User: How can a small protein grip a site that mixes acidic and basic side chains with aromatic rings and polar loop backbone? The target is a bacterial acylphosphatase.

Target sequence: METMHLLISGKVQGVFFRETSRRLAEKLHINGWIKNCADGKVEAVVTGDKSEVEQFIEFCKTGPERAFVEKVEVSKREKTDFKKFEVIRNH

Starting minibinder: SGEEEEALVARLRRFAARPRAFSPAEIRALLREMRRALPPSMRRSARVNARAERFYRAGRLEEAIPLIKRVGRDLHDQNQRRLDAAGLGGPYDP

Modelled complex:
């Protein structure tokens, strides 16, 4: 299992990116969180088996149909166990 | 046409995901098609595309890539607005 940090740039907010990602994470048995950032990016931290995390990252490179992803920055993070995949909503 | 624009936007989404998977011939084709697809009202996008062409012809691919992505985003937004106006927009509820 490994933990990865993702920073996703482009037309990625208001396009159901977080909810589509939550559905995929459930299917792939990935835990962590995803949120909209104030600068218009989407940020995620995900923990799962290597192959499933790679599939999740590949999805993020394209995103849902209404999204236009310009960049996905991926970095390894200290292994962290999460109990669920959470959509974080900041106001 | 709308079909041609949809095909172009799909290729631009693939380019944005994996720009180095595109051959030089494919990138030149993208640049030509983006120029043809940009309506006169999208003057800033047309200037960005012209700059991308100049960088690409100068062999400066790394500088052209983000500009191509920017124009691709603009064309994707236009295409999405067109589909929504025609009642053909895809689902946006989870």
């Amino acid at each position: 299992m490994e933990t990865m940090h993702l920073l996703i740039s482009g037309k990625v907010q208001g396009v159901f990116f977080r909810e589509t990602s939550r559905r995929l994470a459930e299917k792939l048995h990935i835990n962590g969180w995803i949120k909209n950032c104030a600068d218009g990016k989407v940020e995620a931290v995900v923990t799962g088996d290597k192959s499933e995390v790679e599939q999740f990252i590949e999805f993020c490179k394209t995103g849902p149909e209404r999204a236009f992803v310009e960049k996905v920055e991926v970095s390894k993070r200290e292994k962290t166990d999460f109990k669920k995949f959470e959509v974080i909503r900041n106001h | 046409s709308g079909e041609e624009e949809e095909a172009l936007v799909a290729r631009l989404r693939r380019f944005a995901a994996r720009p180095r998977a595109f051959s030089p011939a494919e990138i030149r084709a993208l640049l030509r098609e983006m120029r043809r697809a940009l309506p006169p009202s999208m003057r800033r996008s047309a200037r960005v595309n012209a700059r991308a062409e100049r960088f690409y012809r100068a062999g400066r691919l790394e500088e052209a890539i983000p500009l191509i992505k920017r124009v691709g985003r603009d064309l994707h937004d236009q295409n999405q607005r067109r589909l929504d106006a025609a009642g053909l927009g895809g689902p946006y509820d989870p």

Expert: Burying polar groups strips away their water, so a binder generally has to offer them new partners. This 94-residue design meets the site mainly through helices 1 and 4 and nearby loops. Every structure and binding effect discussed here is computed rather than measured. Each round is compared with the baseline, the best design so far.

User: What does R13->T do in binder helix 1?

Expert: It is expected to hurt badly. Arginine hydrogen-bonds to the backbone of target T62, G63, P64 and A67 and rests against E65 and F68. Threonine is probably too short to reach that loop, and no reliable binding pose is predicted.

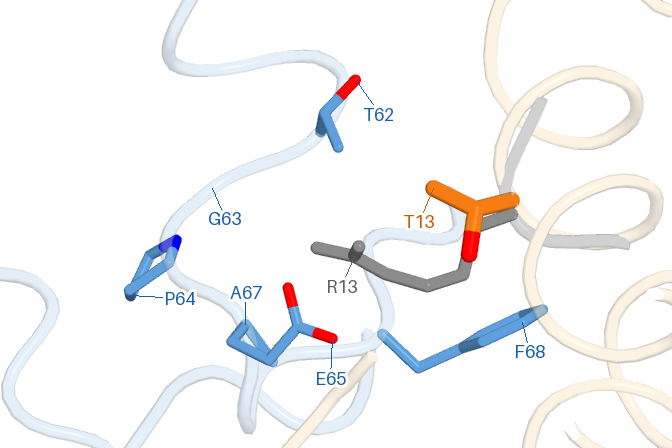
R13->T overlaid on the baseline pose near target T62 to F68, with the old side chain gray, the new one orange and target residues blue. Only one of the repeated predictions is pictured each time, with dashes for its possible hydrogen bonds; some don't hold up in repeat predictions, and the text doesn't count them.

User: And K69->V, in helix 4?

Expert: Little change is expected. Valine loses lysine's hydrogen bond to the backbone of target E70 but still touches that residue, suggesting the bond is dispensable. The baseline keeps lysine.

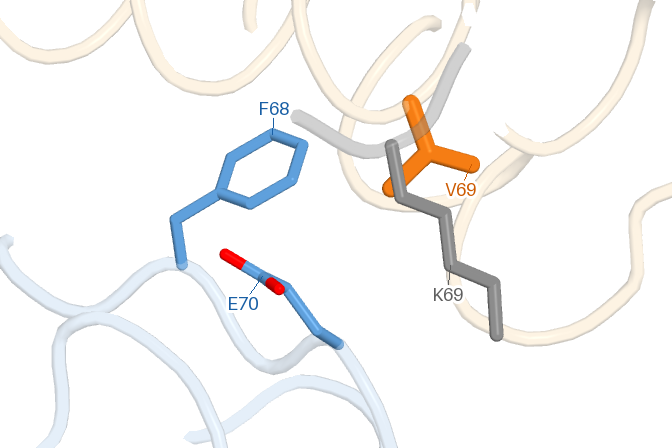
K69->V beside target F68 and E70.

User: What about R73->E, one turn along?

Expert: This mutation is expected to hurt severely. Arginine lies against target G10, K11 and F68 and forms a salt bridge with E70. Glutamate would face that acid with a like charge, which may be why the binder's placement becomes uncertain.

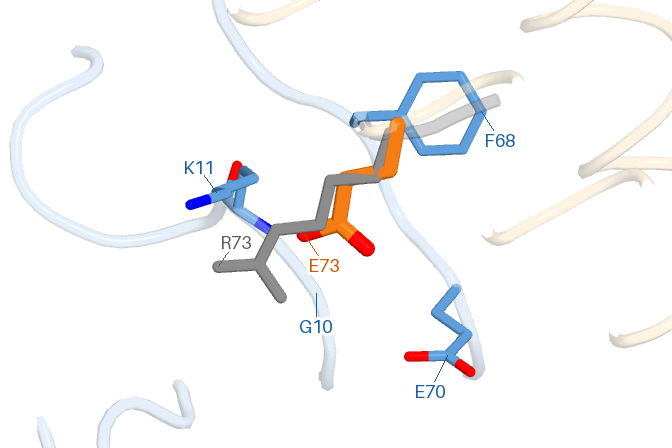
R73->E with target G10, K11, F68 and E70.

User: How does R13->F fare?

Expert: It is expected to hurt greatly, leaving no trustworthy pose. Phenylalanine offers bulk, but its ring cannot donate arginine's hydrogen bonds to the target loop. Together with threonine, it suggests that the position needs both reach and donors.

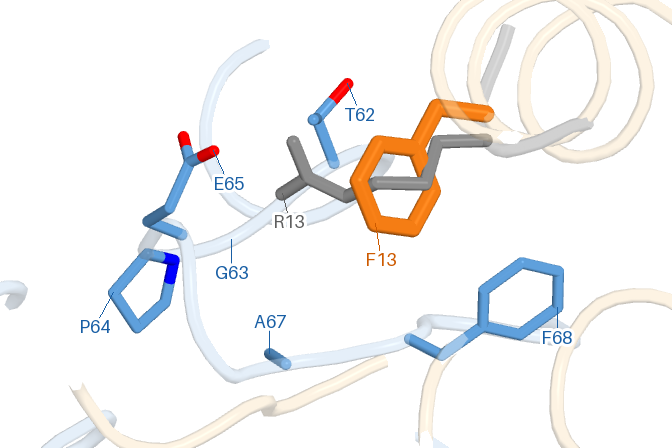
R13->F overlaid on the baseline pose near target T62 to F68.

User: What happens with H76->L in helix 4?

Expert: Leucine is expected to hurt a great deal. Histidine hydrogen-bonds to the backbone of target E65 and A67 while nestling against R66, A67 and F68. With leucine the complex is poorly defined, plausibly because a hydrocarbon cannot match that flat, polar ring.

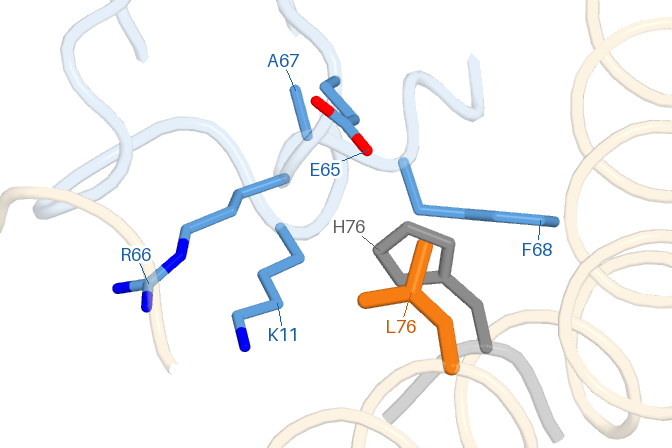
H76->L with target K11 and E65 to F68.

User: And P94->R, at the end of the binder's tail?

Expert: It is expected to hurt sharply. Proline has no persistent target contact in this baseline, yet the arginine variant lacks a dependable pose. The contacts do not explain this result.

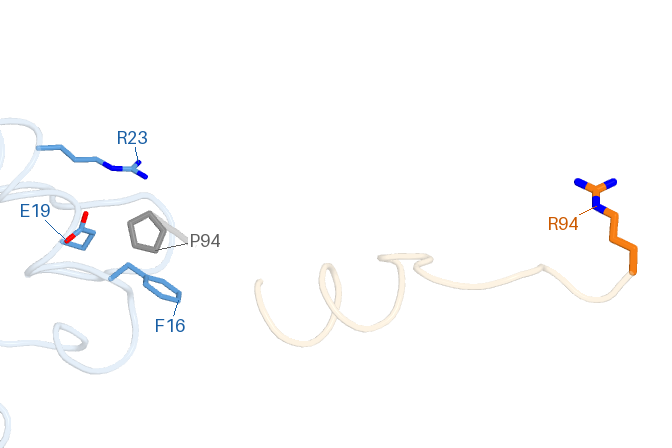
P94->R overlaid on the baseline pose near target F16, E19 and R23.

User: What does the round with K69->Y show?

Expert: Tyrosine is expected to hurt. It touches target F68 and E70, and the backbone hydrogen bond moves from E70 to F68. Binder R13 trades a backbone bond at target T62 for one at E65, and binder P91 gains contacts with target F16 and R66. However, binder R73 loses its contact with target G10 and its salt bridge to E70, which may outweigh those gains.

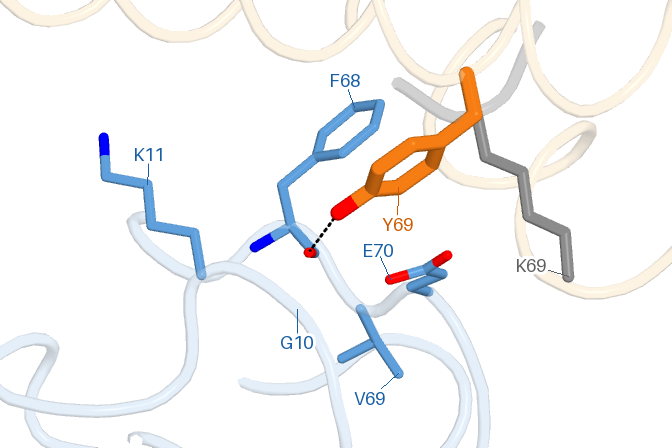
K69->Y among target G10, K11, F68, V69 and E70.

User: How about Y92->F in the tail?

Expert: The expected effect is neutral, so the baseline stands. Either ring leans on target R66, and binder P91 adds a backbone hydrogen bond to that arginine. The hydroxyl appears to matter little.

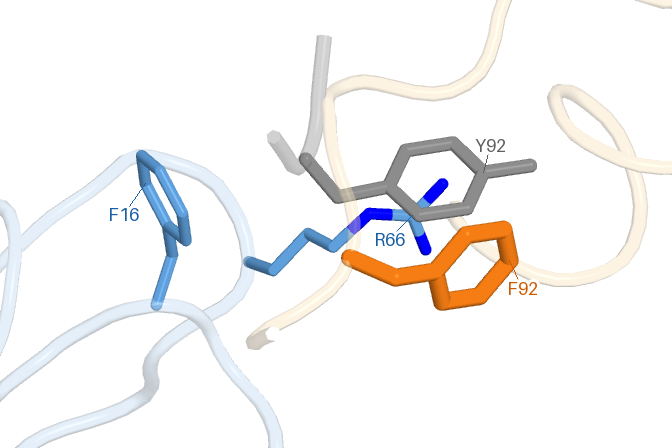
Y92->F beside target F16 and R66.

User: And D77->M in helix 4?

Expert: No real difference is expected, and aspartate stays. It only grazes target K11, while methionine finds no lasting partner. Binder D93 gains contacts with target G14 and V15 as binder H76 loses its backbone bonds to target E65 and A67, perhaps an even trade.

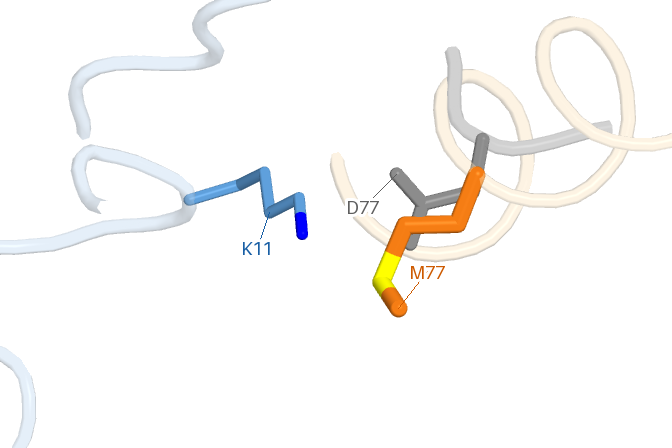
D77->M near target K11.

User: What about R18->H, in the loop after helix 1?

Expert: This is expected to help. Arginine forms a salt bridge with target E58 but also sits near the positive K61. Histidine, mostly uncharged, hydrogen-bonds to E58 and probably eases the repulsion. H18 enters the baseline.

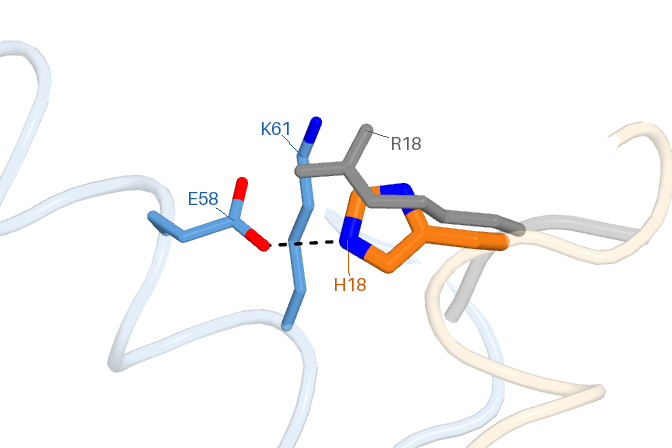
R18->H with target E58 and K61.

User: What comes of E5->L in helix 1 together with V48->L in helix 3?

Expert: The pair is expected to help, and both carry forward. Neither position makes sustained target contact before or after, and binder R73 loses a hydrogen bond to the backbone of target G10, so the contacts offer no explanation. Leucine may stabilize the helices, but neither mutation can be credited alone.

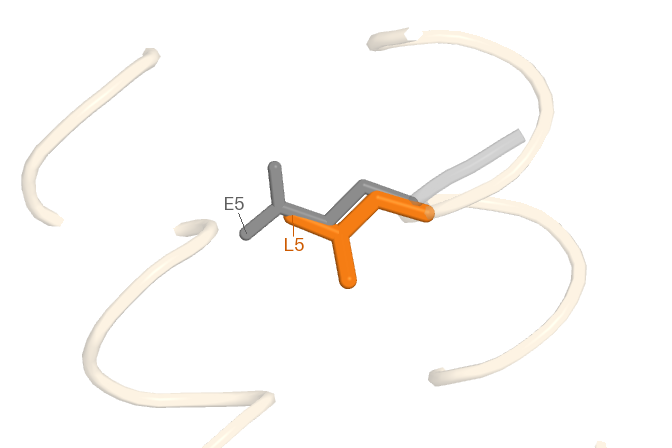
E5->L, with no target residue near enough to draw.

User: And D84->E in helix 4?

Expert: Predicted binding is about the same. Both acids form a salt bridge with target R66, so the extra length seems unimportant. The baseline retains aspartate.

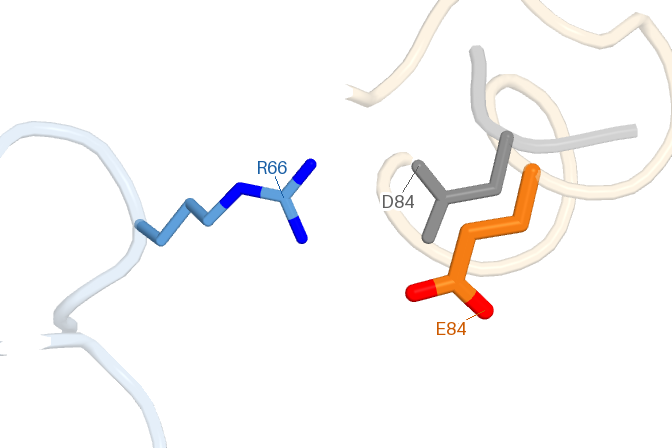
D84->E beside target R66.

User: What does K69->Y do on the current baseline?

Expert: Here it is expected to hurt heavily. Tyrosine still touches target E70 but loses lysine's backbone hydrogen bond. Binder R73 also parts from target G10, and binder H76 from target A67. Since valine gives up the same bond harmlessly, the bulky ring disturbing its neighbors is the likelier cause.

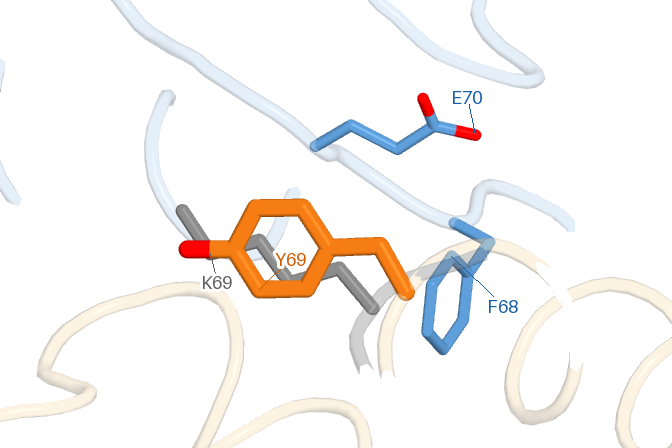
K69->Y beside target F68 and E70.

User: How about R73->D with Q80->D, both in helix 4?

Expert: Together they are expected to hurt severely. In the baseline, arginine pairs with target E70 and glutamine hydrogen-bonds to target R66; with the aspartates, no convincing pose emerges. Losing R73 could be enough, judging by R73->E, but this round cannot separate the two mutations.

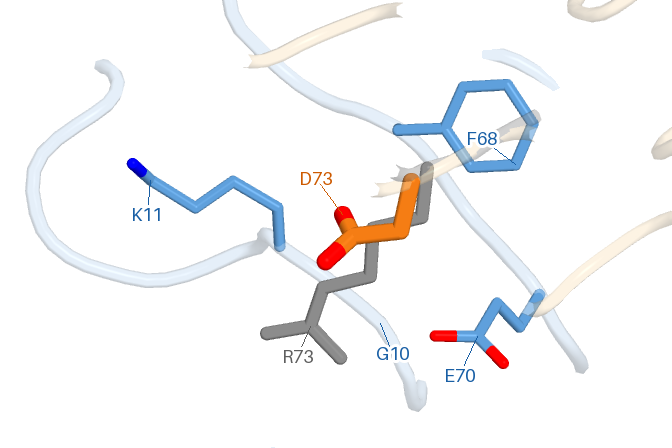
R73->D overlaid on the baseline pose near target G10, K11, F68 and E70.

User: And Q80->W alone?

Expert: Tryptophan is expected to help, and it joins the baseline. It gives up glutamine's hydrogen bond to target R66 but lies against both E65 and R66, where a broad ring may suit the arginine's flat, positive group. Binder D93 gains a hydrogen bond to the backbone of target F16, while binder H76 loses those to target E65 and A67.

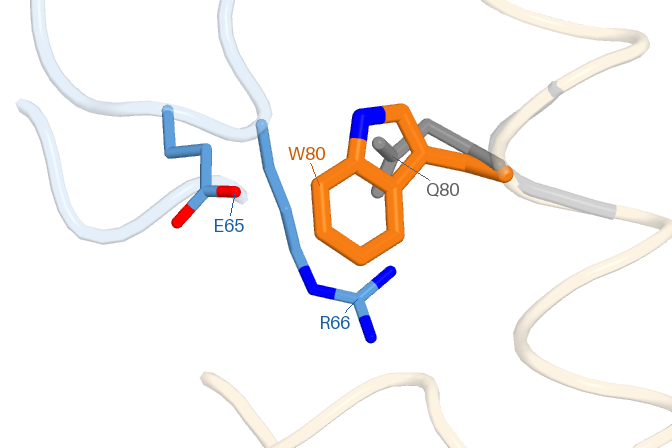
Q80->W with target E65 and R66.

User: What does L12->E do in helix 1?

Expert: It is expected to hurt badly. Leucine sits against target F68, and with glutamate the binder cannot be placed reliably. Burying a charge beside that nonpolar ring is probably costly.

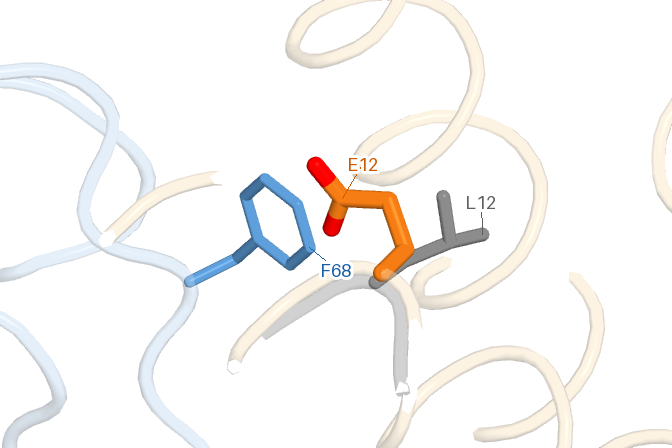
L12->E overlaid on the baseline pose near target F68.

User: And K69->I?

Expert: It is expected to make little difference, so lysine remains. Like valine, isoleucine touches target E70 without the backbone bond. Binder R70 loses its salt bridge to target E70, and binder P94 its contact with target F16, at no apparent net cost.

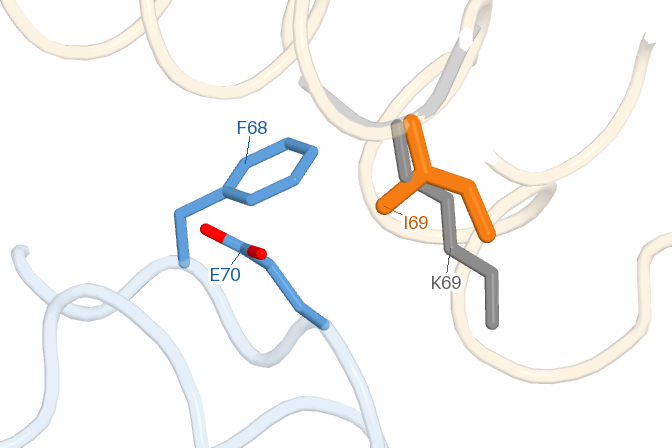
K69->I beside target F68 and E70.

User: Which design is best overall?

Expert: The one carrying E5->L, R18->H, V48->L and Q80->W, which is predicted to be far better than the start and has a confidently modelled interface.

Final sequence: SGEELEALVARLRRFAAHPRAFSPAEIRALLREMRRALPPSMRRSARLNARAERFYRAGRLEEAIPLIKRVGRDLHDQNWRRLDAAGLGGPYDP

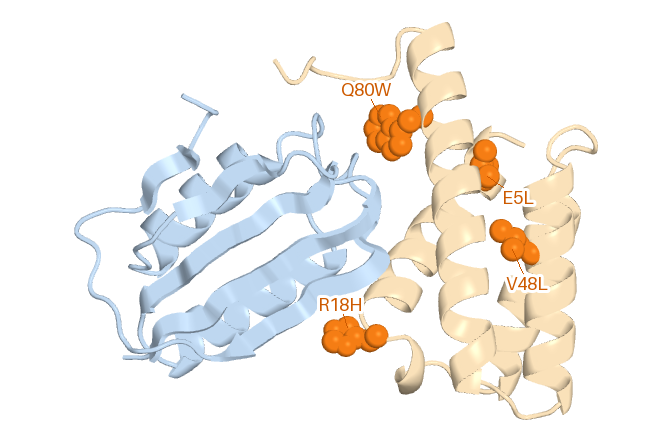
The whole final complex, with the target pale blue, the binder pale orange and side chains that differ from the start as orange spheres.

User: So what does this target want from a binder?

Expert: The predictions favor surrounding target F68 with binder L12, R13, A16, R73 and H76. That calls for a nonpolar side chain at 12, a long hydrogen-bond donor at 13 for the target's loop backbone, a positive residue at 73 facing target E70, and a polar ring at 76. Around target R66, they favor a broad aromatic at binder position 80 and accept either acid at 84 and tyrosine or phenylalanine at 92. Near target E58 and K61, they prefer histidine to arginine at binder position 18. The paired leucines at 5 and 48 are favored without touching the target.

They disfavor acids at binder positions 12 and 73, threonine or phenylalanine at 13, leucine at 76 and arginine at 94. Binder position 69 accepts lysine, valine or isoleucine, but tyrosine there is expected to hurt.